The target was an SMP-30/Gluconolactonase/LRE-like region domain-containing protein from unclassified Acidobacteriota, and the sequence used may represent a single domain of it.

Target sequence: MGKSSLTFIPGSTDVLVADRENSRLQLFDKDGTFRRQWVGVKDAATTGRVFAVAADAARNYYVGIRRADYDSQHTGVVKLDRDWRIVASVGFGQPGHPVFNAVHDLALGKDGSIYVAETRTKRVVKLRPAK

Starting minibinder, 94 residues: MSYEVEILPNGFKVNFFVKLDNQAPGKTIKEKAEYALSVLKENGYIEGSEEKFKNQLESAKKEIESSKALSEEEKEELKKLADKIWELYLKELQ

The two are predicted to dock like this:
């Protein structure tokens, strides 16, 4: 059985769903009416389970992905712009990037920091973009 | 792309409270705590043991207080949220 998680977009009544086992995000209005979805990218770098999503006030979206557990080349965070186009990724074994083990959840700090929670390791990787 | 990175070895509870404080569907501490209780119930974290739930909240407050990743203002805000969750939980038992 697939699991999903809910979050909210700042300044909006819409509900954003990380639909884990279907590798997608879905957006619904407050009445439950479907608005749009994002299906995980088909290429090997981003295809995988969508474990978490967070949205900031500028409508950037951060999507936690696991293609495989305990393999840094297969887990990370994808950034989408307000049109849900991929504009960046963090992790996935990329040179110079933070190393993740099993991305499970995301939190955004008020200062723009991204907290990336990993299952089983219990650690959180806090990221702040370098100037 | 580069990042400043900090590792919180037992940061899962800190992450939960940061998420709740900044991304929950309420603006007041009470609304956020109500949402937190509903989430914790749905995931089975508070079924079966009042003592276990109390210990988890106290552990979370200790992790929040000891965190080098949080400002003192953030620590106070998150601890207040944890206390509010406990308060609302107790009211439900009455």
């Amino acid at each position: 059985m697939g699991k999903s998680s809910l979050t909210f977009i700042p300044g909006s009544t819409d509900v954003l769903v990380a639909d884990r086992e279907n590798s997608r995000l879905q957006l619904f209005d407050k009445d439950g009416t479907f608005r749009r979805q994002w299906v995980g990218v088909k290429d090997a770098a981003t295809t995988g389970r969508v474990f978490a999503v967070a949205a900031d006030a500028a409508r950037n979206y951060y999507v936690g992905i696991r293609r495989a557990d305990y393999d840094s080349q297969h887990t990370g965070v994808v950034k989408l712009d307000r049109d849900w186009r991929i504009v960046a990724s963090v992790g996935f074994g990329q040179p110079g990037h933070p190393v993740f083990n099993a991305v499970h959840d995301l939190a955004l700090g008020k200062d723009g920091s991204i907290y990336v929670a990993e299952t089983r390791t219990k650690r959180v990787v806090k990221l702040r973009p370098a100037k | 792309m580069s990042y400043e990175v900090e590792i919180l070895p037992n940061g899962f509870k800190v992450n939960f409270f940061v998420k709740l404080d900044n991304q929950a569907p309420g603006k007041t501490i009470k609304e956020k705590a109500e949402y937190a209780l509903s989430v914790l119930k749905e995931n089975g974290y508070i079924e079966g043991s009042e003592e276990k739930f109390k210990n988890q909240l106290e552990s979370a407050k200790k992790e929040i207080e000891s965190s080098k990743a949080l400002s003192e203002e953030e620590k106070e805000e998150l601890k207040k949220l944890a206390d509010k969750i406990w308060e609302l939980y107790l009211k439900e038992l009455q």

The site consisted mainly of strands and loops near the target's C-terminus. The binder's first strand paired with the target's Val124 to Arg128 segment, while its first helix lay across the target's Ala107, Tyr115 and Ala117, with Asp105 and Lys110 on the flanks. All structures and outcomes described here were computed, not measured, with each design judged at its predicted interface. Every variant was made from, and compared with, the best design up to that point, called the current lead.

The first variant combined Glu6→Val, Leu8→Val and Ala69→Thr, and was predicted to be very harmful. All three binder positions had made backbone hydrogen bonds, residue 8 to the target's Val124 and the others to its Lys126. The variant could not be placed reliably on the target, so no single replacement could be blamed.

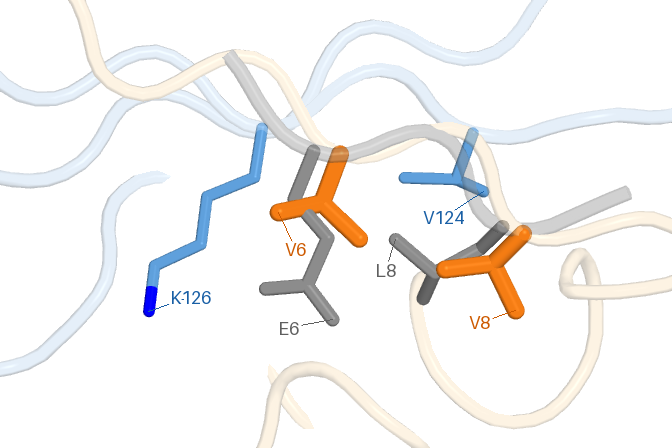
Leu8→Val and Glu6→Val beside the target's Val124 and Lys126, with old side chains gray, new ones orange and target residues blue. In every panel, a dashed line is a polar contact in that particular model; the discussion ignores those that don't recur across predictions.

Asn15→Leu, in the first helix, was predicted to be helpful and became the current lead. Asparagine had rested only against the target's Val124, whereas leucine also reached Ala107, Tyr115 and Ala117. A nonpolar side chain probably covered this largely hydrophobic patch better, even though the binder's Lys19 lost touch with the target's Ala107.

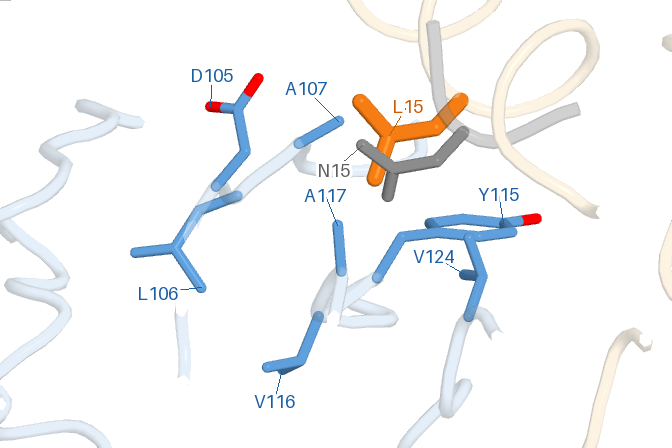
Asn15→Leu with the target's Ala107, Tyr115, Ala117 and Val124.

Phe12→Lys, earlier in the same helix, was also predicted to be helpful and was carried forward. Lysine gave up phenylalanine's contact with the target's Val124 but stayed against Ala117 and Lys122, and added hydrogen bonds to the backbone of Glu118 and Thr121. The binder's Pro9 to Gly11 loop also gained contacts with the target's Lys122 and Arg123. Lysine's long carbon chain and amino tip seemed suited to a spot where nonpolar surface met exposed backbone.

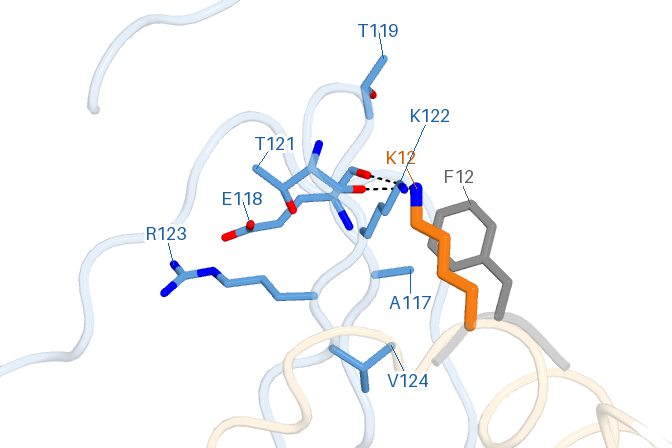
Phe12→Lys with the target's Ala117, Glu118, Thr121 and Lys122.

Leu15→Gln was predicted to be harmless, performing about as well as the current lead without displacing it. Glutamine kept most of leucine's packing, lost the target's Val116 and hydrogen-bonded to the backbone of Tyr115. That bond may have offset the cost of burying an amide.

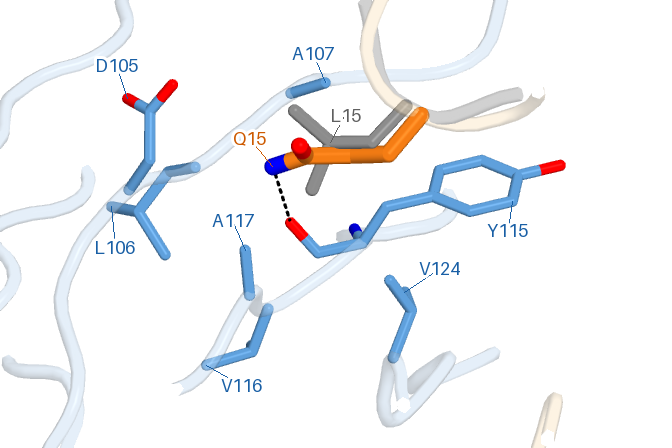
Leu15→Gln with the target's Tyr115, Val116 and Ala117.

Val18→Ala, further along the helix, was predicted to be severely harmful. Valine had sat against the target's Ala107 and Tyr115, while alanine only grazed Leu108. The binder's Ala69 gained packing on the target's Lys126, but its Asp21 lost a salt bridge to the target's Lys110. Removing valine's methyl groups probably left the hydrophobic patch underfilled.

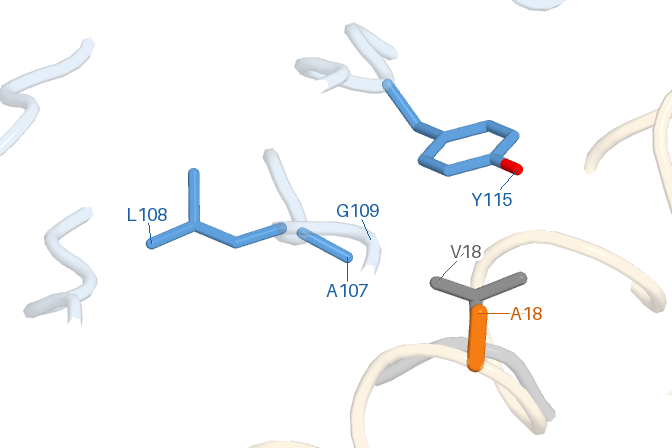
Val18→Ala with the target's Ala107, Leu108 and Tyr115.

For Leu15→Asp, the prediction was again very harmful, and no dependable binding arrangement emerged. Since neutral glutamine had been tolerated, the likely problem was a short, charged side chain on the nonpolar surface around the target's Ala107 and Val124.

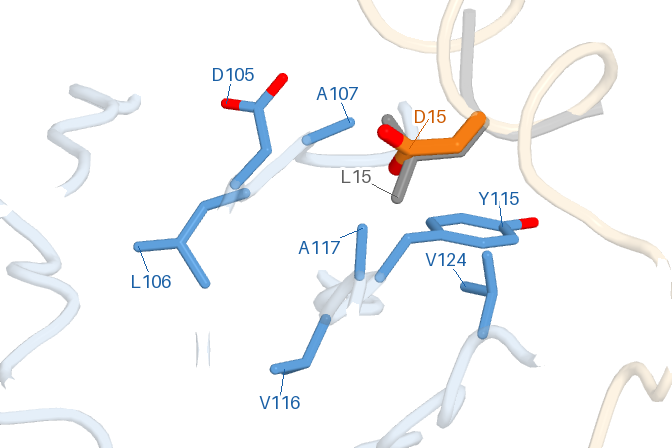
Leu15→Asp with the target's Asp105, Ala107, Tyr115 and Val124.

Together, Glu6→Gly, Gly11→Ala and Tyr35→Met were predicted to be highly harmful. The original residues had provided, respectively, backbone bonds to the target's Lys126 and Lys122 and packing from the second helix against its Phe8. The modelled complex became uncertain. Glycine can loosen a strand and alanine can strain a turn, but these effects were not separated.

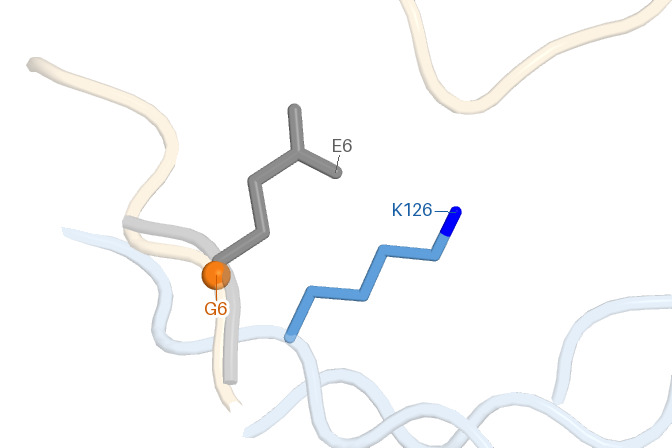
Glu6→Gly beside the target's Lys126.

Gln23→Asp, late in the first helix, was predicted to be strongly harmful. Both side chains hydrogen-bonded to the target's Thr7, but only glutamine bonded to the backbone of Leu108. Aspartate is shorter and lacks an amide donor, and either difference could account for that loss.

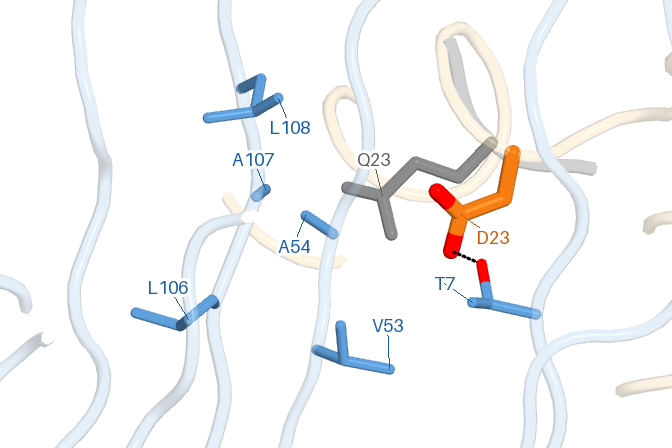
Gln23→Asp with the target's Thr7, Ala54 and Leu108.

A variant carrying Glu4→Asp, Pro25→Phe and Leu70→Arg was predicted to be very harmful. Binder residue 4 kept its backbone bond to the target's Arg128, but loop residues 25 and 70 lost their contact with the target's Phe8 and slight touch on its Tyr115, respectively. The binder's Gln23 and Ala69 also lost hydrogen bonds. New contacts elsewhere, including a salt bridge from the binder's Glu74 to the target's Lys110, apparently did not compensate.

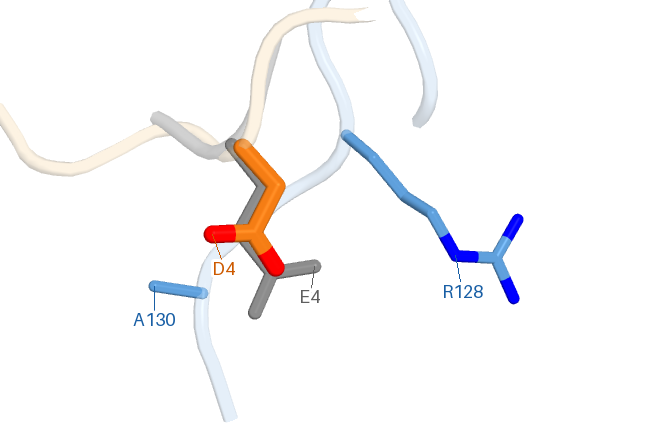
Glu4→Asp with the target's Arg128 and Ala130.

Met1→Gln, Ser2→Asn and Ser67→Thr were jointly predicted to be helpful, and all three entered the current lead. The binder's first residue moved from the target's Ala88, Ser89 and Val90 to its Pro129. The second kept its backbone bond to the target's Ala130, and loop residue 67 made no lasting contact in either form. These contacts did not explain the gain or single out its source.

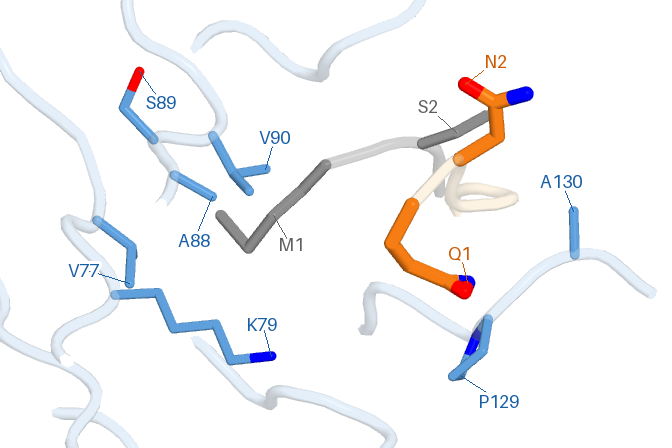
Met1→Gln and Ser2→Asn with the target's Ala88, Val90, Pro129 and Ala130.

Leu15→Tyr was predicted to be harmful. Tyrosine retained most of the packing, apart from the target's Val116, and added hydrogen bonds to Asp105 and the backbone of Leu106. However, the binder's Lys32 now lay near the target's similarly charged Lys110. Fitting the hydroxyl-bearing ring may have cost more than its new bonds returned.

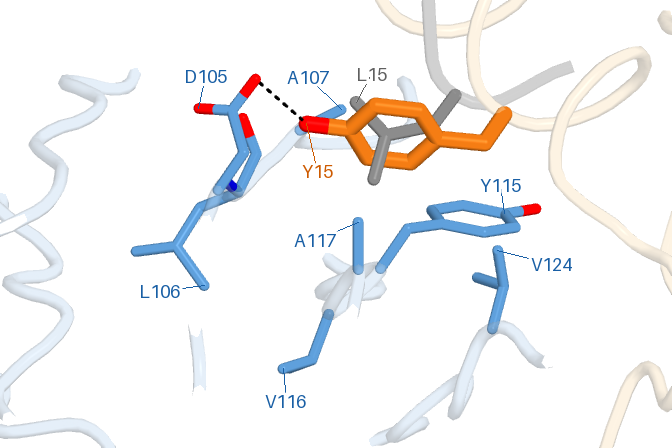
Leu15→Tyr with the target's Asp105, Leu106 and Val116.

The charge reversal Glu6→Lys, in the first strand, was predicted to be harmful too. The backbone bond to the target's Lys126 survived, but the salt bridges glutamate had made in the current lead, to Lys126 and Arg128, disappeared. The binder's Tyr3 also lost contact with the target's Ile114 and Arg128. This basic stretch of the target appeared to prefer an acidic partner.

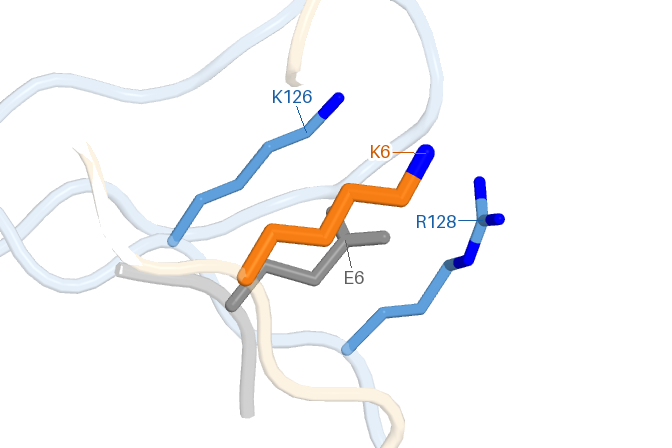
Glu6→Lys with the target's Lys126 and Arg128.

Combining Glu4→Asp, Asn10→Gln and Gln23→Arg was predicted to be severely harmful. The shorter acid at binder position 4 kept its backbone bond to the target's Arg128 but lost the packing and salt bridge there, while residue 10 stayed against the target's Lys122. Binder residue 23, which in the current lead rested on the target's Ala54, turned to Thr7 and formed a salt bridge with Asp105. Meanwhile the binder's Asp21 and Asn22 lost their hold on the target's Lys110, suggesting that the helix had shifted.

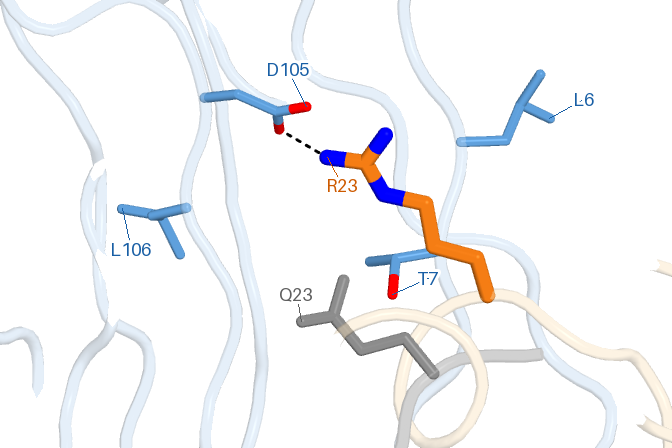
Gln23→Arg with the target's Thr7 and Asp105, the old binder being laid onto the new pose.

Lys12→Met, Gln23→His and Tyr35→Asn, taken together, were predicted to be highly harmful. Methionine preserved packing on the target's Ala117 and Lys122 but, lacking an amino group, lost the bonds to the backbone of Glu118 and Thr121. Histidine left the target's Ala54 and only brushed Thr7 and Phe8, and asparagine lost tyrosine's contact with Phe8. The binder's Pro9 and Asn10 lost their contacts as well. Any of these losses could have contributed.

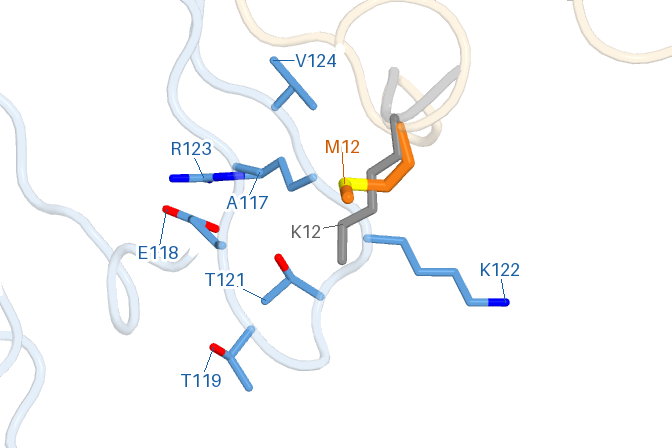
Lys12→Met with the target's Ala117, Glu118, Thr121 and Lys122.

The set Gln1→Leu, Ala69→Lys and Leu70→Ile was predicted to be harmful. The binder's first residue left the target's Pro129, and residue 70 remained marginal to the interface. Lysine at binder position 69 kept the backbone bond to the target's Lys126 but brought a positive charge against Arg128, a plausible though unisolated source of repulsion.

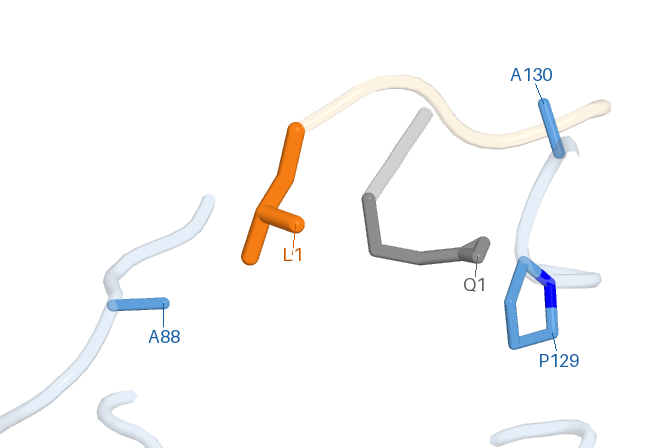
Gln1→Leu with the target's Ala88, Pro129 and Ala130.

With Tyr3→Phe, Leu8→Lys and Gln23→Ile, the predicted effect was very harmful. The binder's Tyr3 had nestled among the target's Val90, Ile114 and Leu127 to Pro129, its Leu8 against Val124 and its Gln23 against Ala54. No trustworthy complex was obtained, leaving the role of each replacement unresolved.

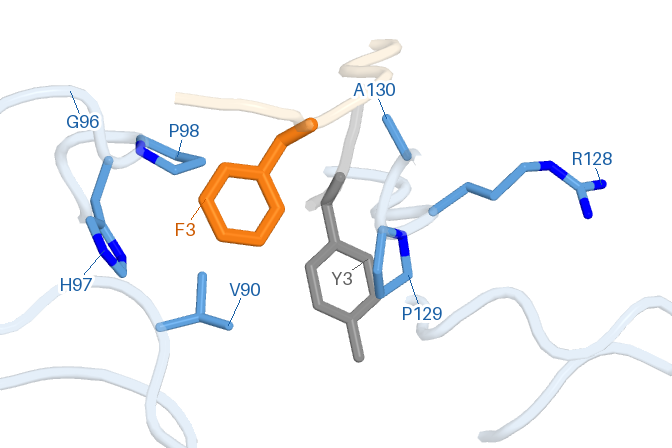
Tyr3→Phe with the target's Val90, Pro98, Arg128 and Pro129.

Leu15→Phe was predicted to be harmless, with no clear change, and leucine was retained. The ring covered nearly the same target surface, exchanging Val116 for Asp105. There was evidently room for an aromatic side chain, which suggested that tyrosine's penalty arose from its hydroxyl.

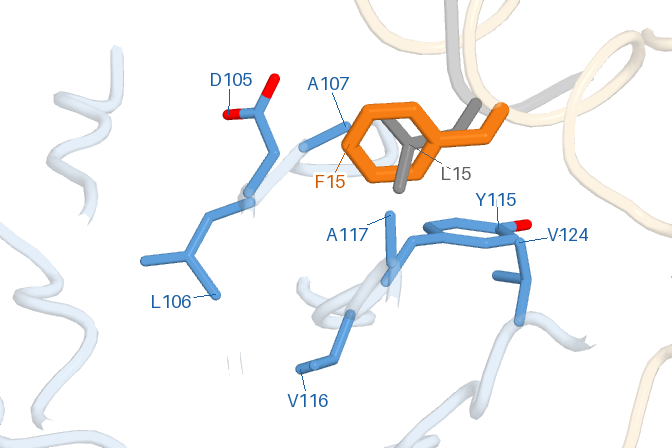
Leu15→Phe with the target's Asp105, Ala107, Tyr115 and Val124.

Leu70→Phe was predicted to be strongly harmful. Phenylalanine packed against the target's Tyr115, which leucine had only skimmed, so the contacts offered no explanation. The larger ring may have disturbed the binder's own loop.

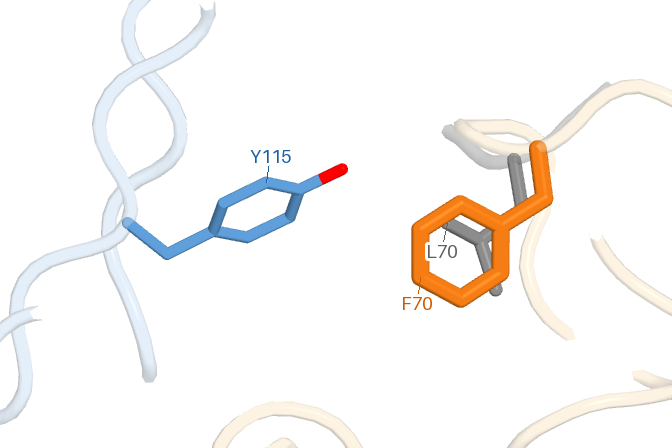
Leu70→Phe beside the target's Tyr115.

The best design overall therefore carried Met1→Gln, Ser2→Asn, Phe12→Lys, Asn15→Leu and Ser67→Thr. It was predicted to be far better than the starting design, and its interface was modelled with confidence.

Final sequence: QNYEVEILPNGKKVLFFVKLDNQAPGKTIKEKAEYALSVLKENGYIEGSEEKFKNQLESAKKEIESTKALSEEEKEELKKLADKIWELYLKELQ

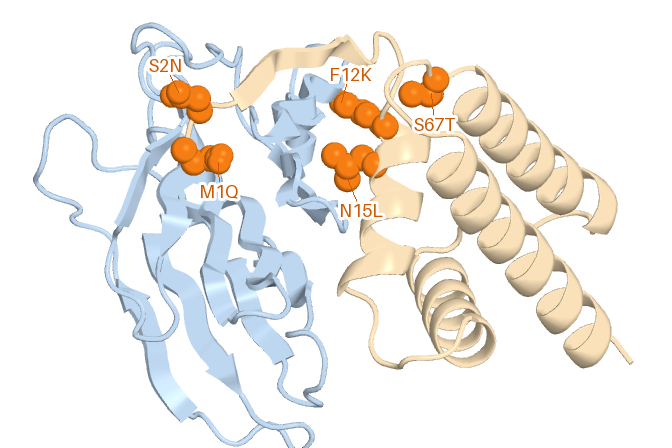
The whole final complex, with the target pale blue, the binder pale orange and side chains that differ from the start as orange spheres.

For this target, the predictions favored a binder strand paired along the target's C-terminal segment and a helix covering its Ala107, Tyr115, Ala117 and Val124. On the helix, they favored lysine at binder position 12 to reach exposed target backbone, valine over alanine at 18, and glutamine over aspartate at 23. Position 15 called for an uncharged side chain with enough reach, with leucine, glutamine and phenylalanine all serving. On the strand, glutamate at binder position 6 suited the target's Lys126 and Arg128. The binder's Tyr3, Glu4, Leu8, Pro25 and Tyr35 also carried contacts, although they were only ever replaced in combinations.

The predictions disfavored aspartate, tyrosine or the original asparagine at binder position 15, lysine at 6 and phenylalanine at 70. They also showed that an extra hydrogen bond or packing contact did not by itself make a better design.